# Reading an Interface, One Substitution at a Time

The target is the Nbr1 FW domain-containing protein from Meliponini, the stingless bees. Nbr1 is best known as an autophagy receptor.

Target sequence: MDNVDQHLIHQFSCLGTTDRDDLVKQLQKLLAGSQLNETTAEFFLDMNNWNLQAAICSYFDFESPIQNKFPCMMLVCDSTIGEGESIPPLTKFRKSWHVQNSGTEAWPDGICLQYIGGVQMGACTRVPVPSLGPAEITEVNVDLQSPPNCGTFQSKWRMMVKSTEIFFGNVIWITITVSESGTLAITQQLHQLSTSSSNDAKMC

The binder is a minibinder of 82 residues, built from three helices.

Starting design: SSEKLELAVPFSRRQLIKIAFYDDEAHELDYLEKRPKLLELVEKYKNSKDPEVREQVRELEKIIRKTDKVVEEKQARRRANN

Modelled complex:
């Protein structure tokens, strides 16, 4: 077989096993600083249809941090009326916080605060949150119900993009003390009556 | 070995993040091109005897389902807006 026939056979074969082995070695050599093993090199080549340049770009993209557009959240404060007071068993109450977009980009649409673990305090497991622009702050309220037993209980909540179920920001903890003599719900009811009186005065 | 599956999970999660948070159709199209290769890995390992491998298959399937939903929603919105 002359060199022309061998060249034509190689071209017709396109990406045979030998050619793929060469591409794997080339990728490993070009990325020697990253110490890619053969299996990792094969993965990135296969994902990119055995195109060496595309595989290189795909690998660097995989290794790069996802900066700028990942949602960020900072808890500004716990703004719960009566925070720190205990609550009787099986009693409804509201938790409130001020949260801030601490990132440089607007949040995507469909943001919520999601229950993720601990004691589930009532039926509510998800509340919608407005999609904030950078540095914007909003109040988030969750309506909850205390457990039936006395003691100290914790619930874990976190911000989530609903469409992807991707969580972001720090965990928000709800810690309550359940006691028969608790005053939290009464404190909140009295505050609501004071606010309602102000609203009624506005009608005048 | 299951090393390629171990790479596919964070690889596909990263694709989902980009599609969800970046407004660039190129990420959606790139995912659609690579999706068959991800499904091949699911098929290859779905009946593994190793519980950790089965858990990785389950996680990869979950990511693919979420990504498909987001891509479908975004592609529909692009058609409606154009």
């Amino acid at each position: 077989m002359d060199n022309v026939d061998q060249h034509l056979i190689h071209q017709f074969s396109c990406l045979g096993t030998t050619d793929r082995d060469d591409l794997v070695k080339q990728l490993q050599k070009l990325l020697a600083g990253s110490q890619l093993n053969e299996t990792t090199a094969e993965f990135f080549l296969d994902m990119n249809n055995w195109n060496l340049q595309a595989a290189i770009c795909s690998y660097f993209d995989f290794e790069s941090p996802i900066q700028n557009k990942f949602p960020c959240m900072m808890l500004v404060c716990d703004s719960t009326i009566g925070e720190g007071e205990s609550i009787p068993p099986l009693t409804k109450f509201r938790k409130s916080w001020h949260v801030q977009n601490s990132g440089t980009e607007a949040w995507p649409d469909g943001i919520c605060l999601q229950y993720i673990g601990g004691v589930q305090m009532g039926a509510c497991t998800r509340v919608p949150v407005p999609s904030l622009g950078p540095a914007e702050i909003t109040e988030v309220n969750v309506d909850l119900q205390s457990p039936p037993n006395c003691g100290t209980f914790q619930s874990k909540w976190r911000m989530m993009v609903k469409s992807t179920e991707i969580f972001f920001g720090n965990v928000i903890w709800i810690t309550i003390t359940v006691s028969e003599s608790g005053t939290l719900a009464i404190t909140q009811q009295l505050h609501q009556l004071s606010t309602s009186s102000s609203n009624d005065a506005k009608m005048c | 070995s299951s090393e390629k599956l171990e790479l596919a999970v964070p690889f596909s999660r990263r694709q989902l993040i980009k599609i969800a948070f970046y407004d660039d159709e190129a990420h959606e199209l790139d995912y659609l091109e690579k999706r068959p290769k991800l499904l091949e890995l699911v098929e290859k390992y779905k009946n593994s005897k190793d519980p950790e491998v089965r858990e990785q298959v389950r996680e990869l399937e979950k990511i693919i389902r979420k990504t498909d939903k987001v891509v479908e929603e975004k592609q529909a919105r692009r058609r409606a807006n154009n």

How does this starting design sit? In the model, helix 1 lies along the target's Phe43, Phe44, Met47 and Phe62, with binder residues Leu7, Ala8 and Phe11 against them. Further along, binder Phe21 reaches target Phe70, Pro71, Pro108, Val161 and Ile166. Charged residues work around this greasy core: binder Lys4 pairs with target Glu42, Lys18 with Asp61, Lys37 (helix 2) with Asp46, and Lys66 (helix 3) with Glu165.

Structures and outcomes alike are computed, not measured: a structure prediction model's confidence in the interface stands in for the effect of each change. Whether any of these designs really binds is unknown.

Each trial starts from the baseline, meaning the best design so far. Try to answer each question before reading on.

## Trial 1: Pro10Lys with Ala20Phe

Both positions are on helix 1. Pro10 rests against target Phe62, while Ala20 only comes near Thr164. Does the Pro10Lys, Ala20Phe variant bind the target more tightly than the baseline does?

Prediction: Yes, more tightly, and it becomes the new baseline. Lys10 still lies against Phe62. Phe20 now meets Pro108, Val161, Thr164 and Ile166. A large aromatic ring offers this mostly nonpolar patch far more surface than alanine can, which may explain the gain, though the pair is not separated.

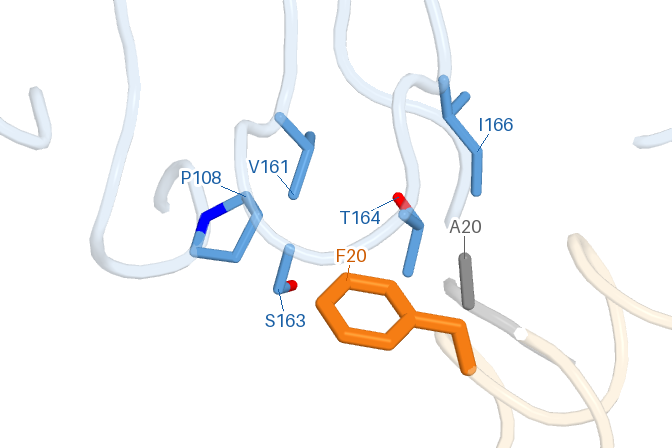
Close-up of Ala20Phe, with the old side chain in gray, the new one in orange and target residues Pro108, Val161, Ser163, Thr164 and Ile166 in blue. Here and below, any dashes link polar atoms that lie close in one sampled model; only those that persist from model to model count as bonds in the text.

## Trial 2: Leu7Ser with Lys37Asn

Leu7, on helix 1, touches target Thr40 and Phe43. Lys37, on helix 2, lies along Asp46 and Met47 and forms a salt bridge with Asp46. Does this double substitution improve binding to the target?

Prediction: No, it makes binding much worse, so the baseline stays. The model no longer places the binder with confidence, so there are no new contacts to read. Serine is small and polar where leucine is greasy, and asparagine has no charge to offer Asp46; either loss could contribute.

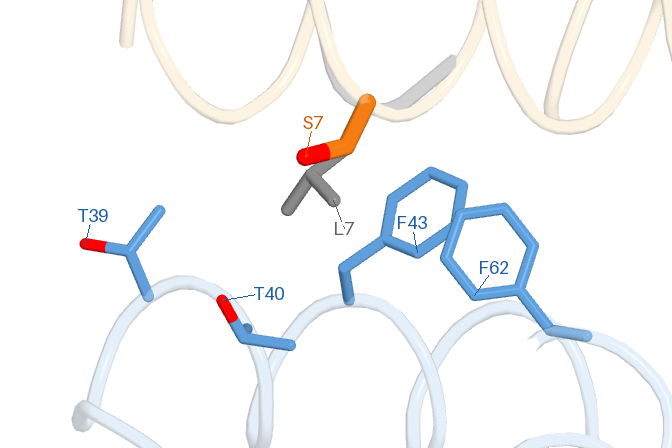
Close-up of Leu7Ser, laid onto the earlier design's pose, with target residues Thr39, Thr40, Phe43 and Phe62.

## Trial 3: Ala8Leu with Lys37His

Ala8, on helix 1, sits against target Phe43. Lys37 is again the partner of Asp46 and a neighbor of Met47. How does binding shift, if at all, with the Ala8Leu, Lys37His variant?

Prediction: It shifts sharply downward, and the baseline stays. Again the predicted pose is too uncertain to yield contacts. Leucine may be too bulky beside Phe43, but histidine, usually uncharged at neutral pH, is also a weaker partner for Asp46, and the trial cannot tell the two apart.

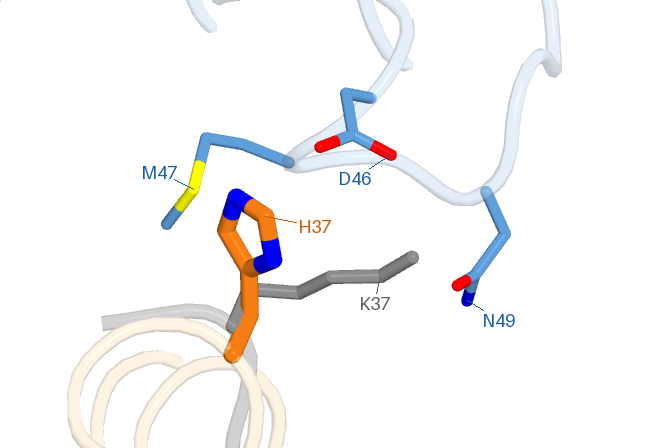
Close-up of Lys37His, laid onto the earlier design's pose, with target residues Asp46, Met47 and Asn49.

## Trial 4: Phe11Trp with Leu16Phe

Both residues are on helix 1. Phe11 touches target Phe43, Phe44, Met47 and Phe62; Leu16 touches Thr164 and Ile166. Does the variant with two larger aromatics bind more tightly than the baseline?

Prediction: No, less tightly, and the baseline stays. Trp11 keeps Met47 and Phe62 but loses Phe43 and Phe44, and Phe16 finds no steady contact at all. Extra size seems poorly accommodated here, even though binder Arg14, Tyr22 and Glu33 each gain a hydrogen bond.

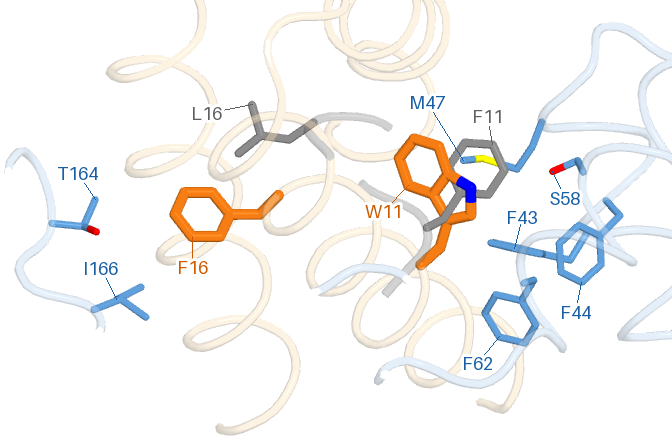
Close-up of Phe11Trp and Leu16Phe, with target residues Phe43, Phe44, Met47, Ser58, Phe62, Thr164 and Ile166.

## Trial 5: Tyr22Gln

Tyr22 sits in the loop after helix 1, against target Lys69. Does replacing it with glutamine, alone, improve binding to the target?

Prediction: Yes, and Gln22 joins the baseline. Yet the contacts do not explain why: the Lys69 contact disappears, and Gln22 merely comes near Ile66 and Asn68.

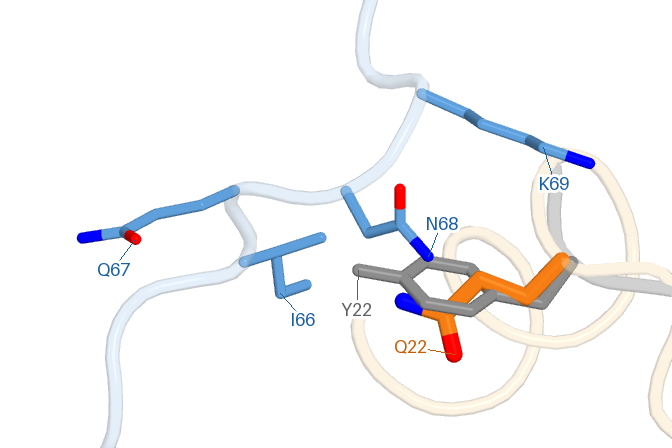
Close-up of Tyr22Gln, with target residues Ile66, Gln67, Asn68 and Lys69.

## Trial 6: Phe21Tyr with Glu33Lys

Phe21, near the end of helix 1, touches target Phe70, Pro71, Pro108 and Ile166. Glu33, on helix 2, is only loosely near Asn49. Could you say how binding shifts, if at all, with both changed?

Prediction: It shifts downward, and the baseline stays. Tyr21 holds Pro71 and Pro108 and picks up Lys69, but gives up Phe70 and Ile166; Lys33 makes no steady contact. Tyrosine's added hydroxyl may suit this largely nonpolar site poorly, although the change at 33 leaves room for doubt.

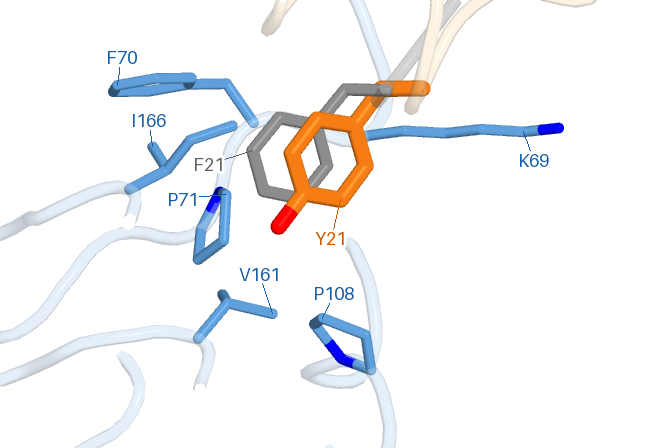
Close-up of Phe21Tyr, with target residues Lys69, Phe70, Pro71, Pro108, Val161 and Ile166.

## Trial 7: Phe21Lys

Position 21 returns, this time by itself. Phe21 still touches target Phe70, Pro71, Pro108 and Ile166. Does the Phe21Lys variant bind the target more tightly than the baseline does?

Prediction: No, far less tightly, and the baseline stays. Lys21 touches only Asn68, and binder Lys62 loses its salt bridge with Glu165. With a single substitution the blame is clear, and the likely reason is simple: a charged side chain cannot replace a greasy ring among nonpolar neighbors.

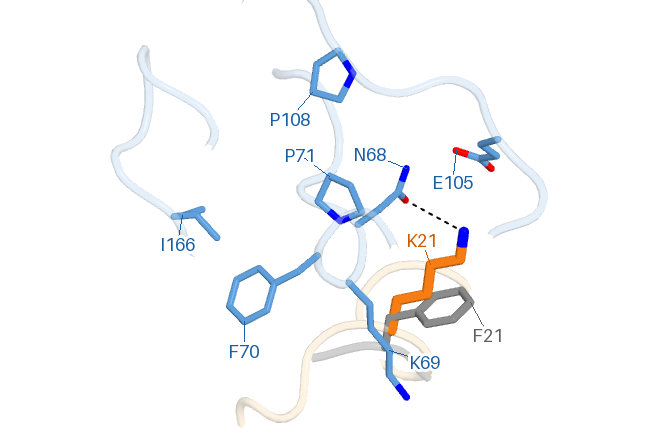
Close-up of Phe21Lys, with target residues Asn68, Lys69, Phe70, Pro71, Glu105, Pro108 and Ile166.

## Trial 8: Phe20Leu with Lys66Leu

Phe20, on helix 1, touches target Pro108, Val161, Thr164 and Ile166. Lys66, on helix 3, touches Thr164 and Glu165 and forms a salt bridge with Glu165. Does swapping both for leucine improve binding?

Prediction: No, it makes binding worse, and the baseline stays. Leu20 loses Val161, while Leu66 keeps Thr164 but loses Glu165. An uncharged side chain cannot form that salt bridge, a plausible part of the cost.

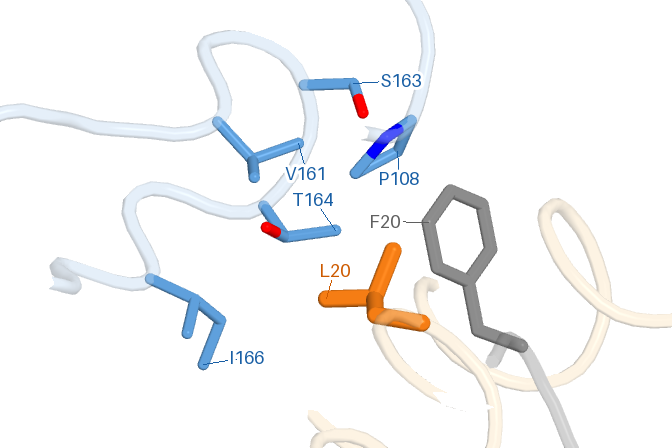
Close-up of Phe20Leu, with target residues Pro108, Val161, Ser163, Thr164 and Ile166.

## Trial 9: Phe20Leu with Val71Ile

Here is Phe20Leu again, with a different companion. Phe20 has the same four target neighbors, and Val71, on helix 3, has no steady contact. How does binding shift, if at all?

Prediction: It shifts downward, and the baseline stays. Leu20 keeps all four neighbors this time, and Ile71 touches nothing steadily. However, binder Lys62 and Lys66 both lose their salt bridges with Glu165, and those lost charge pairs may account for some of the drop.

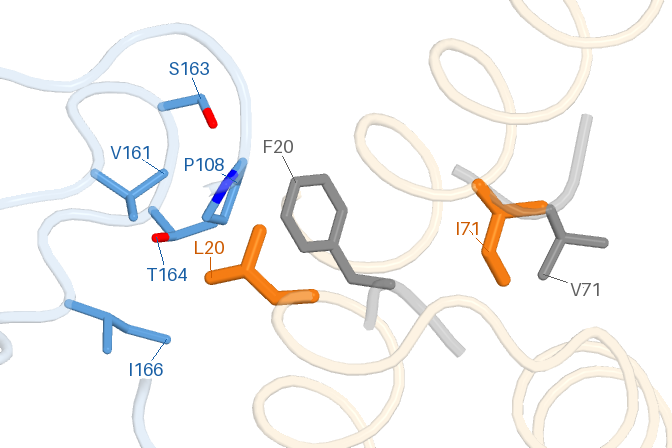
Close-up of Phe20Leu, from the variant that also carries Val71Ile, with target residues Pro108, Val161, Ser163, Thr164 and Ile166.

## Trial 10: Leu41Tyr with Arg58Lys

Leu41, on helix 2, only comes near target Phe43. Arg58, on helix 3, has no steady target contact. Does this variant bind the target more tightly than the baseline does?

Prediction: Yes, more tightly, and both substitutions enter the baseline. Tyr41 now rests against Phe43, while Lys58 remains without a steady contact. Aromatic surface meeting aromatic surface is a reasonable explanation, though position 58 was not tested separately.

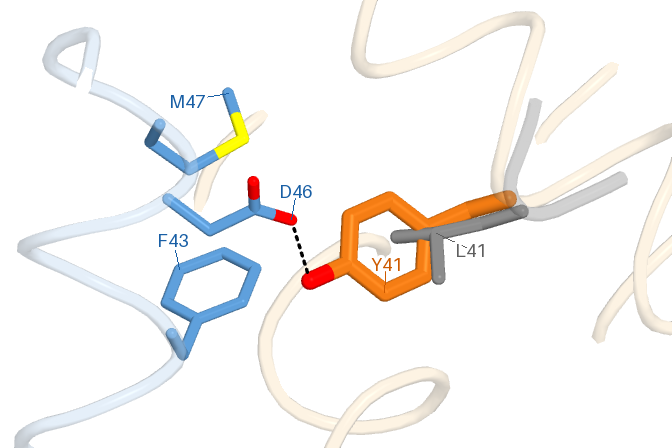
Close-up of Leu41Tyr, with target residues Phe43, Asp46 and Met47.

## Trial 11: Lys4Gln

Lys4, on helix 1, lies along target Thr39 and Glu42 and forms a salt bridge with Glu42. Does removing its charge improve binding to the target?

Prediction: No, it's roughly neutral, and the baseline stays. Gln4 hydrogen-bonds to Glu42 and to the backbone of Thr39, and it touches Phe43 too. These polar contacts may make up for the lost salt bridge.

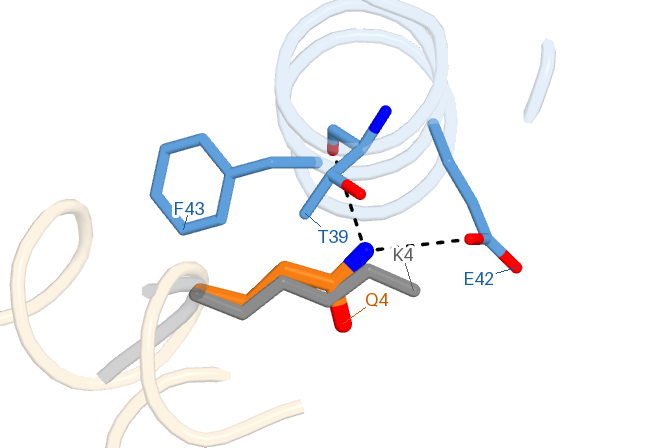
Close-up of Lys4Gln, with target residues Thr39, Glu42 and Phe43.

## Trial 12: Ala8Pro with Tyr41Glu

Ala8 and Tyr41 both touch target Phe43, from helices 1 and 2. How does binding shift, if at all, when they become proline and glutamate?

Prediction: It shifts sharply downward, and the baseline stays. No trustworthy pose emerges, so contacts cannot be compared. Proline tends to disrupt helices and glutamate puts a charge beside an aromatic ring; either could be responsible.

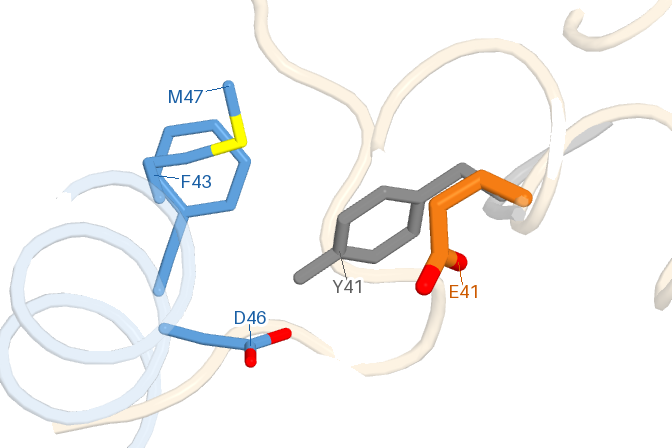
Close-up of Tyr41Glu, laid onto the earlier design's pose, with target residues Phe43, Asp46 and Met47.

## Trial 13: Leu7Val with Lys62Leu

Leu7 touches target Thr40 and Phe43. Lys62, on helix 3, forms a salt bridge with Glu165. Does this variant bind more tightly than the baseline?

Prediction: No, less tightly, and the baseline stays. Val7 keeps Phe43 but loses Thr40, and Leu62 hardly reaches Glu165. Binder Lys18 gains hydrogen bonds to Asp61 and Ser64, but a shorter side chain at 7 and a missing charge at 62 may outweigh them.

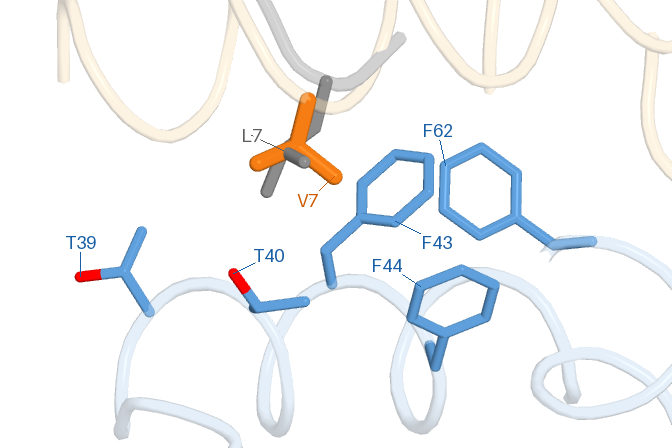
Close-up of Leu7Val, with target residues Thr39, Thr40, Phe43, Phe44 and Phe62.

## Trial 14: Ile17Val with Phe21Met

Ile17, on helix 1, touches target Ile66, Phe70 and Ile166. Phe21 touches Lys69, Phe70, Pro71, Pro108 and Ile166. Both replacements are still nonpolar, so does binding improve?

Prediction: No, it makes binding much worse, and the baseline stays. Val17 loses Ile166, and Met21 loses both Pro108 and Ile166. Being greasy is apparently not enough; the smaller valine and the non-aromatic methionine seem to fill the site less well.

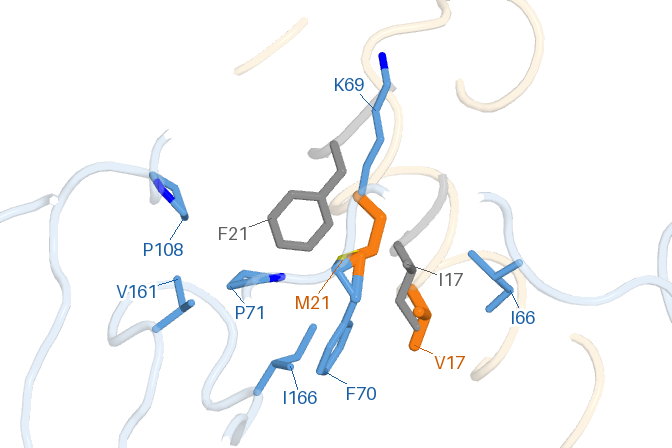
Close-up of Phe21Met and Ile17Val, with target residues Ile66, Lys69, Phe70, Pro71, Pro108, Val161 and Ile166.

## Trial 15: Ala8Ile with Lys34Arg

Ala8 rests against target Phe43. Lys34, on helix 2, touches Met47 and hydrogen-bonds to Asn48. How does binding shift, if at all, with this variant?

Prediction: It shifts sharply downward, and the baseline stays. The pose is once more too uncertain to read. Arginine preserves the positive charge at 34, so the bulk of isoleucine at 8 is a natural suspect, but not a proven one.

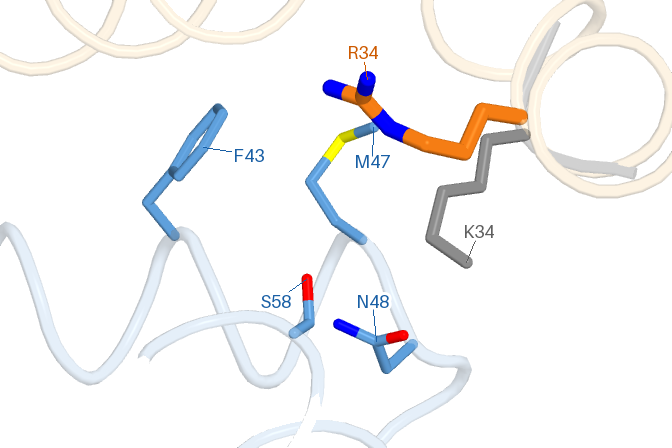
Close-up of Lys34Arg, laid onto the earlier design's pose, with target residues Phe43, Met47, Asn48 and Ser58.

## The best design

The best design overall is the baseline set in trial 10. It carries Pro10Lys, Ala20Phe, Tyr22Gln, Leu41Tyr and Arg58Lys, and its predicted improvement over the start is large.

Final design: SSEKLELAVKFSRRQLIKIFFQDDEAHELDYLEKRPKLLEYVEKYKNSKDPEVREQVKELEKIIRKTDKVVEEKQARRRANN

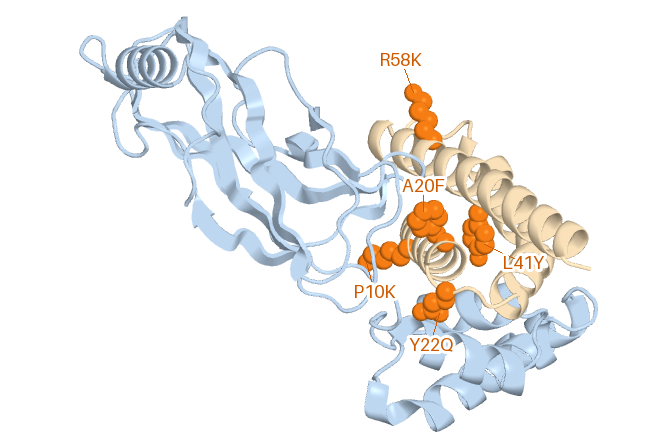
The whole final complex, with the target in pale blue, the binder in pale orange and the side chains that differ from the start as orange spheres.

## What this target wants from a binder

What do the predictions favor? Above all, a helix with a well-fitted nonpolar face. Phenylalanine at binder position 21 is the clearest case: lysine alone is far worse, and tyrosine and methionine also lose, though in pairs. Phenylalanine is likewise favored at 20, where leucine loses twice in company, and at 11, where tryptophan loses alongside another change. Leucine at 7 and isoleucine at 17 look worth keeping, with the same caution.

Around target Phe43, the predictions favor a small alanine at 8, since leucine, proline and isoleucine all coincide with a lost pose, each beside a second substitution. Tyrosine at 41 appears to suit the same phenylalanine.

At the rim, charge matters. Lysine at 37 faces Asp46, and lysines at 62 and 66 face Glu165; variants that remove these charges fare worse, but never in isolation. Position 4 is more forgiving, accepting lysine or glutamine equally. At 22, glutamine is favored over tyrosine, for reasons the contacts leave open.

What should be avoided? A charge at 21, most clearly; probably also bulk at 8, and the loss of positive charge opposite the target's acidic residues.